Student: The target's chain ends in an alanine, just after two glycines. How does an antibody hold so small a feature? The target is an acyl carrier protein from Pseudonocardiaceae: MTREDLSAAVVEELAAELTLGEHQVADTDELTGLPGSGSVQLLRVAARLERRFDIEFSDQGLFEAKTVGELTALVAEGLSVRGGA

The starting antibody Fv is: VH: EVQLQQSGAELVKPGASVKLSCTASGFSVKYADMHWVKQRPEKGLEWIGRILTYFDILKYDPKFQDKATITADTSSNTAYLQLSSLTSEDTAVYYCAGVDLSGMSYWGQGTTLTVSS VL: DIQMTQSPASLSASVGETVTITCRASGNIDKELAWYQQKQGKSPQLLVYNANKLVDGVPSRFSGSGSGTQYSLKINSLQPEDFGSYYCQHVTPDLRTFGGGTKLEIK

Tutor: That alanine, Ala85, sits between the heavy and light chains, which also meet the helix before it and the target's N-terminus. Every structure and binding effect here is a computed prediction, with nothing measured. H: and L: mark antibody residues, numbered sequentially along each chain, and target residues have no prefix. Each variant is compared with the parent, the best design so far.

Student: What happens with H:Val99 to Leu, L:Lys53 to Asp and L:Arg96 to Gln?

Tutor: A large predicted loss, with no reliable pose. In the parent, H:Val99 rests on Gly83, L:Lys53 forms a salt bridge with Asp54, and L:Arg96 hydrogen-bonds to Ser80 and the Gly84 backbone. An acid facing Asp54 could repel it, but the swaps aren't separated.

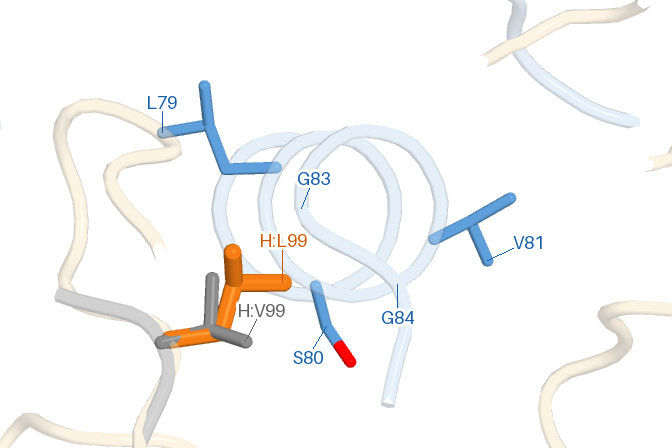
H:Val99 to Leu near Gly83, overlaid on the parent's pose, with the old side chain gray, the new one orange and target residues blue. Throughout, dashed lines are the polar contacts of just the one model drawn; the text goes by what most predictions agree on, which may be fewer bonds.

Student: And H:Ser102 to Arg with L:Glu32 to Tyr?

Tutor: Predicted affinity is far lower, and the pose is uncertain. H:Ser102, in CDR-H3, only grazes Met1, Leu79 and Arg82, while L:Glu32 has no lasting contact. A long cation near Arg82 might be unwelcome.

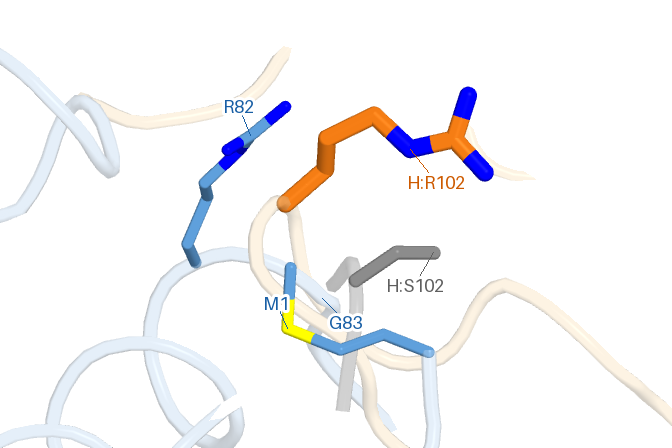
H:Ser102 to Arg, overlaid on the parent's pose, with Met1, Arg82 and Gly83.

Student: What about H:Gly103 to Asp and L:Pro93 to Ser?

Tutor: The modelled interaction gets much weaker, again without a trustworthy pose. H:Gly103 brushes Leu79 and Gly83, where a carboxylate may fit poorly. L:Pro93 lies against Val81, and serine offers less nonpolar surface.

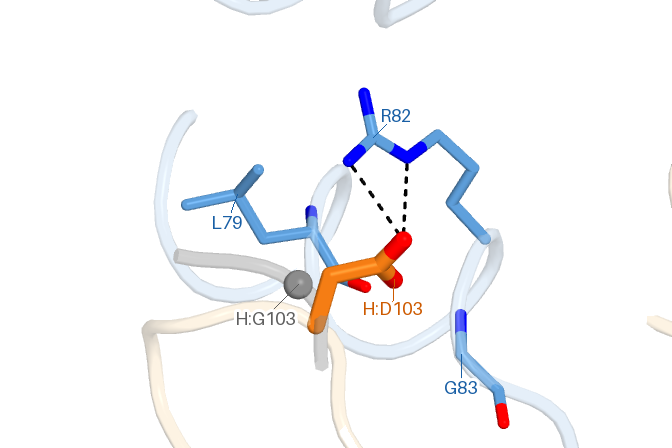
H:Gly103 to Asp beside Leu79, Arg82 and Gly83.

Student: Suppose we make H:Tyr31 to Asp, H:Val99 to Ile and L:Glu32 to Tyr.

Tutor: That variant is predicted to bind more tightly and becomes the parent. H:Asp31 trades the ring's packing on Arg3 for a hydrogen bond to its backbone and contact with Thr2. H:Ile99 reaches Ser80 and Gly84 as well as Gly83, and L:Tyr32 gives Val81 a new nonpolar neighbor, although H:Asp33 stops packing against Ser80. No single swap can take the credit.

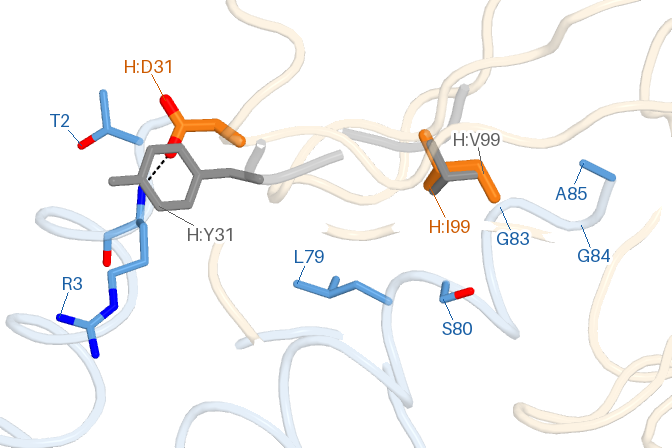
H:Val99 to Ile and H:Tyr31 to Asp, with Thr2, Arg3, Ser80, Gly83 and Gly84.

Student: In CDR-L3, how do L:Gln89 to Val, L:Val91 to Thr and L:Thr92 to Ile fare?

Tutor: They are predicted to be strongly deleterious. L:Gln89 hydrogen-bonds to the Ala85 backbone, which a valine side chain cannot do, and H:Trp107 loses Ala85 too. L:Thr91 keeps Val81 and adds Ala85, while L:Ile92 loses a faint touch on Val81. A disturbed hold on the tail is a plausible cause.

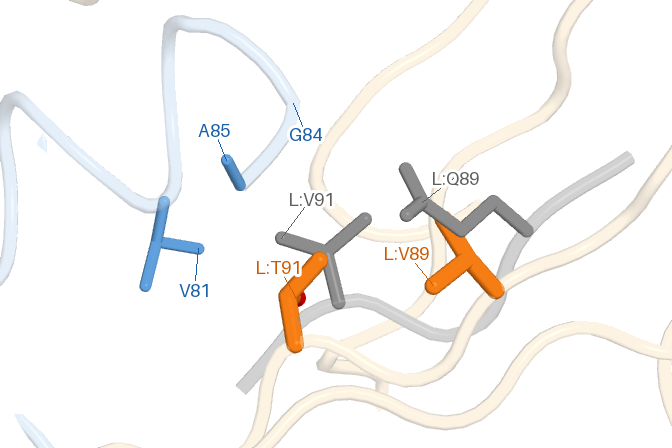
L:Val91 to Thr and L:Gln89 to Val, with Val81, Gly84 and Ala85.

Student: What of H:Leu101 to Asn with H:Gly103 to Tyr?

Tutor: Predicted affinity is much lower, despite new contacts. H:Asn101 keeps Met1 and bonds to its backbone but gives up Thr2. H:Tyr103 presses against Phe53, Leu79 and Arg82, and H:Asp31 loses its bond to Arg3. The ring may push the loop out of place.

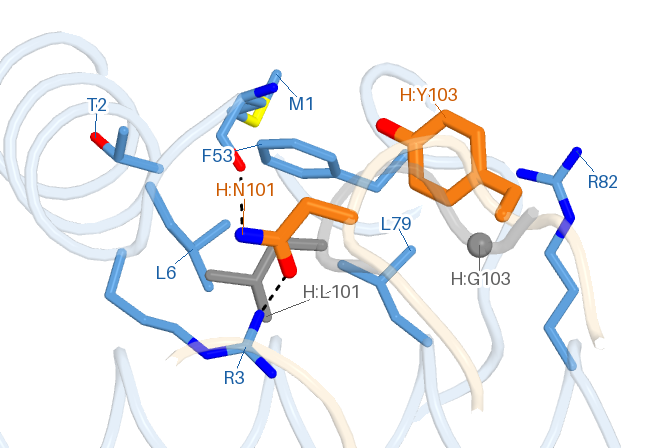
H:Leu101 to Asn and H:Gly103 to Tyr, with Met1, Thr2, Phe53, Leu79 and Arg82.

Student: And H:Leu52 to Ser alone?

Tutor: A predicted gain, so it carries forward. This CDR-H2 leucine only skims Ala76, and serine makes no stable contact. Elsewhere, L:Arg96 gains a bond to the Ser80 backbone, while H:Asp31 comes near the like-charged Glu4. Less bulk may let the antibody settle differently, but the contacts give no clear explanation.

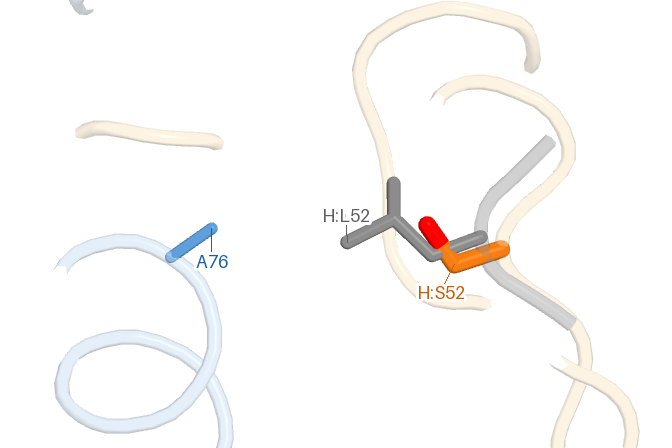
H:Leu52 to Ser near Ala76.

Student: What if we combine H:Ile99 to Val, L:Tyr32 to Glu and L:Pro93 to Glu?

Tutor: That is predicted to be neutral, and the parent stays. H:Val99 retains only Gly83, and L:Glu32 lets go of Val81. L:Glu93 also leaves Val81, remaining against Glu77 despite their matching charges. H:Ile57 picks up Glu77, which might compensate somewhat.

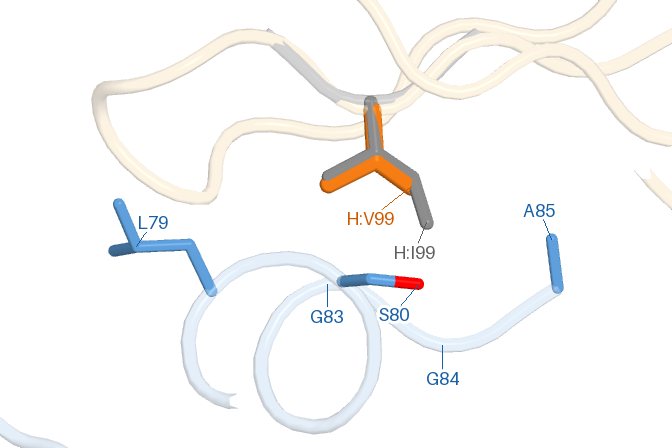
H:Ile99 to Val, with Ser80, Gly83 and Gly84.

Student: And H:Ile99 to Val by itself?

Tutor: Predicted affinity is about the same, so isoleucine remains. The contacts with Ser80 and Gly84 go, as does the bond from L:Arg96 to the Ser80 backbone. Either beta-branched side chain seems adequate here.

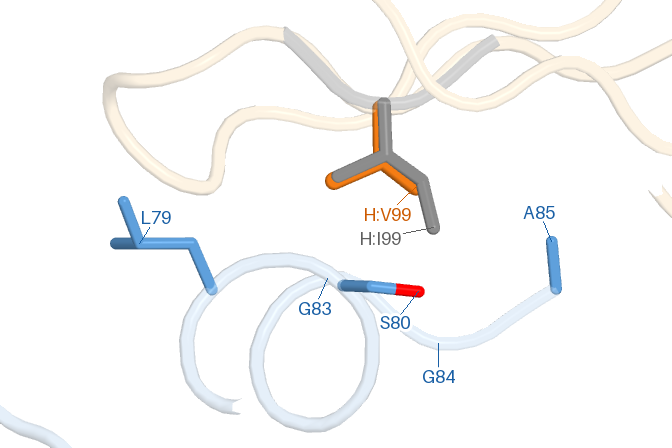
The single swap H:Ile99 to Val, with Ser80, Gly83 and Gly84.

Student: How about H:Tyr54 to Ile?

Tutor: The modelled interaction hardly changes, and the parent is kept. Isoleucine still lies along Arg3, though the hydrogen bond from the tyrosine's backbone is gone. Arginine's long aliphatic stem apparently needs no aromatic partner.

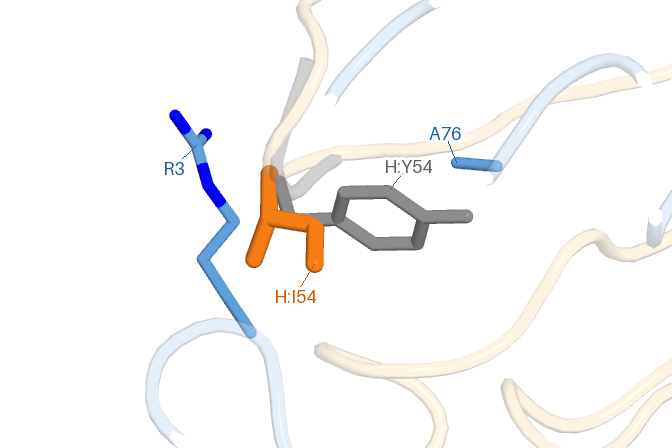
H:Tyr54 to Ile, with Arg3 and Ala76.

Student: What do L:Tyr49 to Gln and L:Val91 to Tyr do?

Tutor: The variant is predicted to bind far more weakly. Framework residue L:Tyr49 hydrogen-bonds to Asp54 and covers both it and Arg82, whereas glutamine keeps only Arg82. L:Tyr91 holds Val81 but loses Gly84. L:Tyr32 and L:Pro93 come off Val81, and L:Leu46 off Gly83, perhaps because the new ring crowds them.

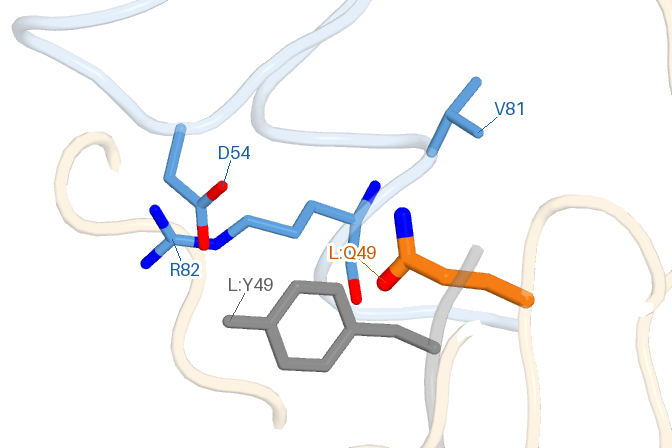
L:Tyr49 to Gln, with Asp54, Val81 and Arg82.

Student: Consider H:Arg50 to Tyr, H:Ile57 to Tyr and H:Gly103 to Leu.

Tutor: A large predicted loss, with no dependable pose. In this parent H:Arg50 just brushes Glu77 and Ser80, H:Ile57 has no persistent contact, and H:Gly103 skims Leu79, Arg82 and Gly83. Three different replacements of that glycine now accompany losses, suggesting little room, though each comes with other swaps.

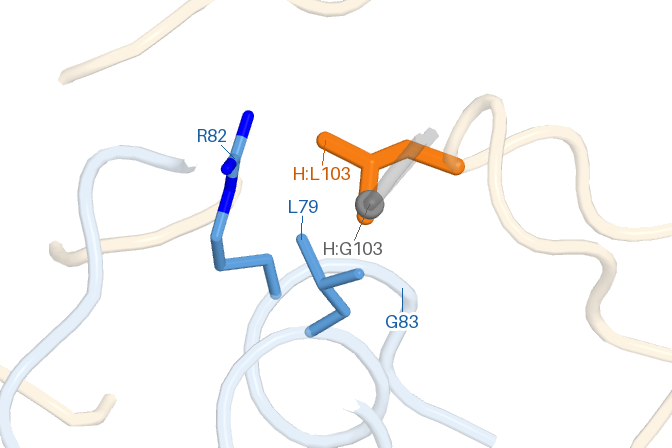
H:Gly103 to Leu beside Leu79, Arg82 and Gly83.

Student: And H:His35 to Phe with L:Arg96 to Leu?

Tutor: The modelled interaction gets far weaker. H:Phe35 touches Ala85 as histidine does. L:Leu96 reaches Ala85 too, but cannot replace arginine's hydrogen bonds to Ser80 and Gly84. H:Ser105 loses Gly83 and H:Trp107 loses Ala85, though H:Arg50 and L:Tyr36 form new bonds to the tail. Its exposed backbone probably prefers the original polar partners.

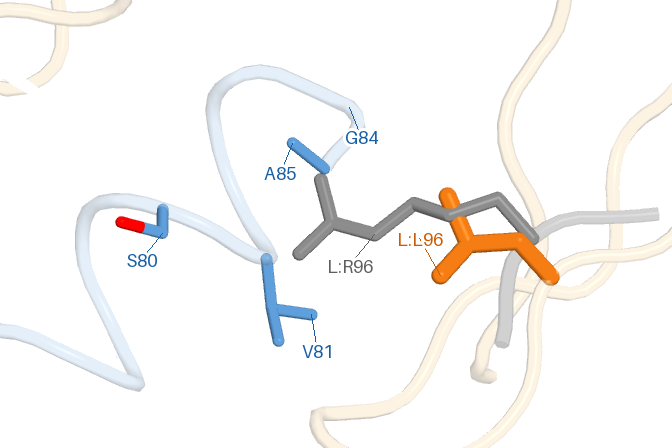
L:Arg96 to Leu, with Ser80, Gly84 and Ala85.

Student: What comes of H:Asp31 to Gly and H:Ile99 to Tyr?

Tutor: They are predicted to be highly deleterious. Glycine gives up Thr2 and the bond to the Arg3 backbone. H:Tyr99 packs against and bonds to Leu79 but leaves Gly84, and H:Ser105 loses its bond to Gly83. The ring may be too large for a place that suits valine and isoleucine.

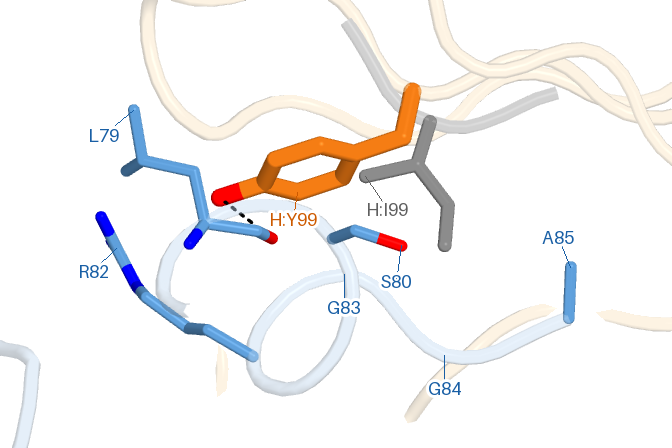
H:Ile99 to Tyr, with Leu79, Ser80, Gly83 and Gly84.

Student: What about H:Ala32 to Thr and H:Met104 to Arg?

Tutor: Predicted affinity is higher, making this the new parent. Neither position has a consistent target contact before or after, so contacts don't explain it. An effect on the shapes of CDR-H1 and CDR-H3 is one possibility.

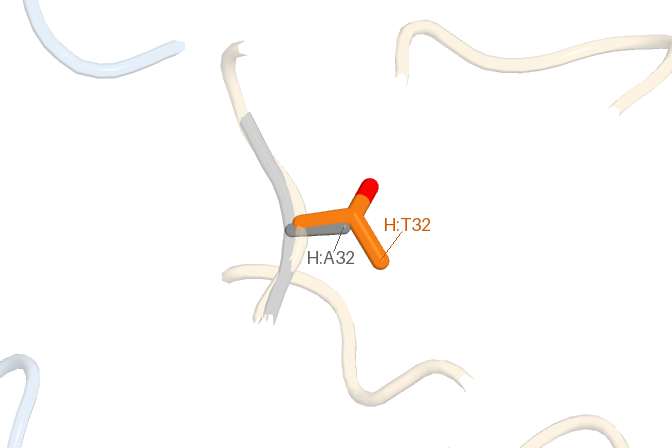
H:Ala32 to Thr, with no target residue near enough to draw.

Student: And H:Tyr54 to Asp?

Tutor: It is predicted to be neutral, leaving the parent in place. Aspartate still lies against Arg3 and hydrogen-bonds to it through its own backbone, and H:Arg50 gains a bond to Ser80. No salt bridge with Arg3 appears, despite the opposite charges.

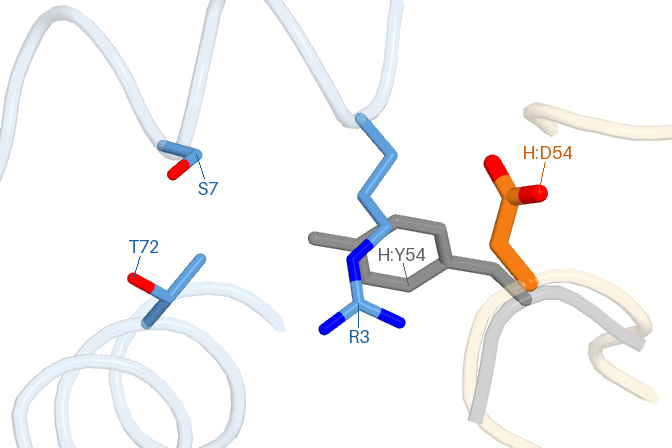
H:Tyr54 to Asp, with Arg3, Ser7 and Thr72.

Student: How do H:Asp31 to Leu, H:Asp100 to Ile and L:Tyr32 to Phe do?

Tutor: The variant is predicted to bind more weakly. H:Leu31 keeps Thr2 and removes the like-charge pairing with Glu4, but loses the bond to the Arg3 backbone. H:Ile100 drops a glancing contact with Leu79, while L:Phe32 adds Glu56 and Ser58 to Val81. The missing hydrogen bond may outweigh the added packing.

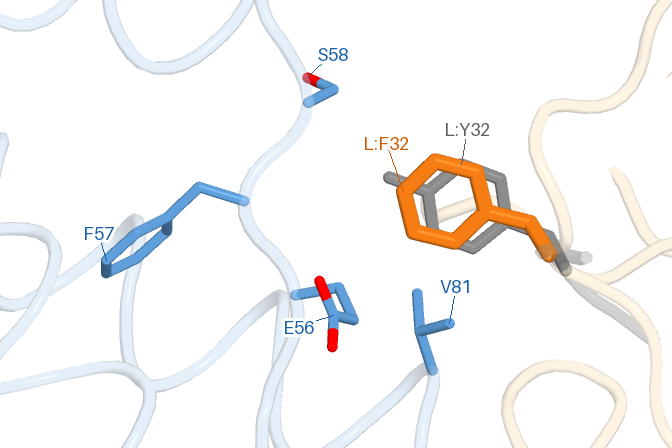
L:Tyr32 to Phe, with Glu56, Phe57, Ser58 and Val81.

Student: Which design comes out best?

Tutor: The one carrying H:Tyr31 to Asp, H:Ala32 to Thr, H:Leu52 to Ser, H:Val99 to Ile, H:Met104 to Arg and L:Glu32 to Tyr. It shows a large predicted gain over the start, with a confidently modelled interface: VH: EVQLQQSGAELVKPGASVKLSCTASGFSVKDTDMHWVKQRPEKGLEWIGRISTYFDILKYDPKFQDKATITADTSSNTAYLQLSSLTSEDTAVYYCAGIDLSGRSYWGQGTTLTVSS VL: DIQMTQSPASLSASVGETVTITCRASGNIDKYLAWYQQKQGKSPQLLVYNANKLVDGVPSRFSGSGSGTQYSLKINSLQPEDFGSYYCQHVTPDLRTFGGGTKLEIK

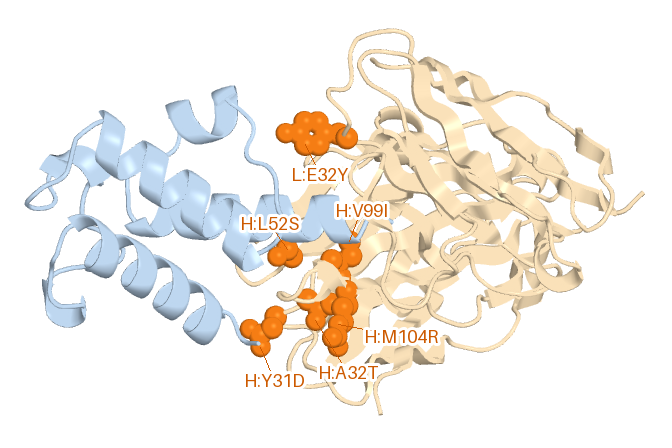
The whole final complex, target pale blue and antibody pale orange, with side chains that differ from the start as orange spheres.

Student: So what does this target want from a binder?

Tutor: The predictions favor hydrogen-bond donors around Ser80 and the backbone of Gly83 to Ala85: L:Arg96, L:Gln89, L:Tyr36 and H:Ser105, with H:Asp33 also bonding to Ser80 and H:His35 and H:Trp107 enclosing Ala85. They favor valine or isoleucine at H:99 over Gly83, compact L:Val91 against Val81, and L:Tyr49 and L:Lys53 facing Asp54.

At the N-terminus, the best model has H:Leu101 on Met1 to Arg3 and H:Asp31 bonding to the Arg3 backbone, while H:Phe55 covers Ala73 and Ala76 nearby. Serine is favored over leucine at H:52, and H:54 accepts tyrosine, isoleucine or aspartate. H:Thr32 and H:Arg104 are favored as a pair, for unclear reasons.

The predictions argue against replacing H:Gly103, putting rings at H:99 or L:91, and making the tail's polar partners hydrophobic. Those warnings all come from combined swaps, so each is an inference.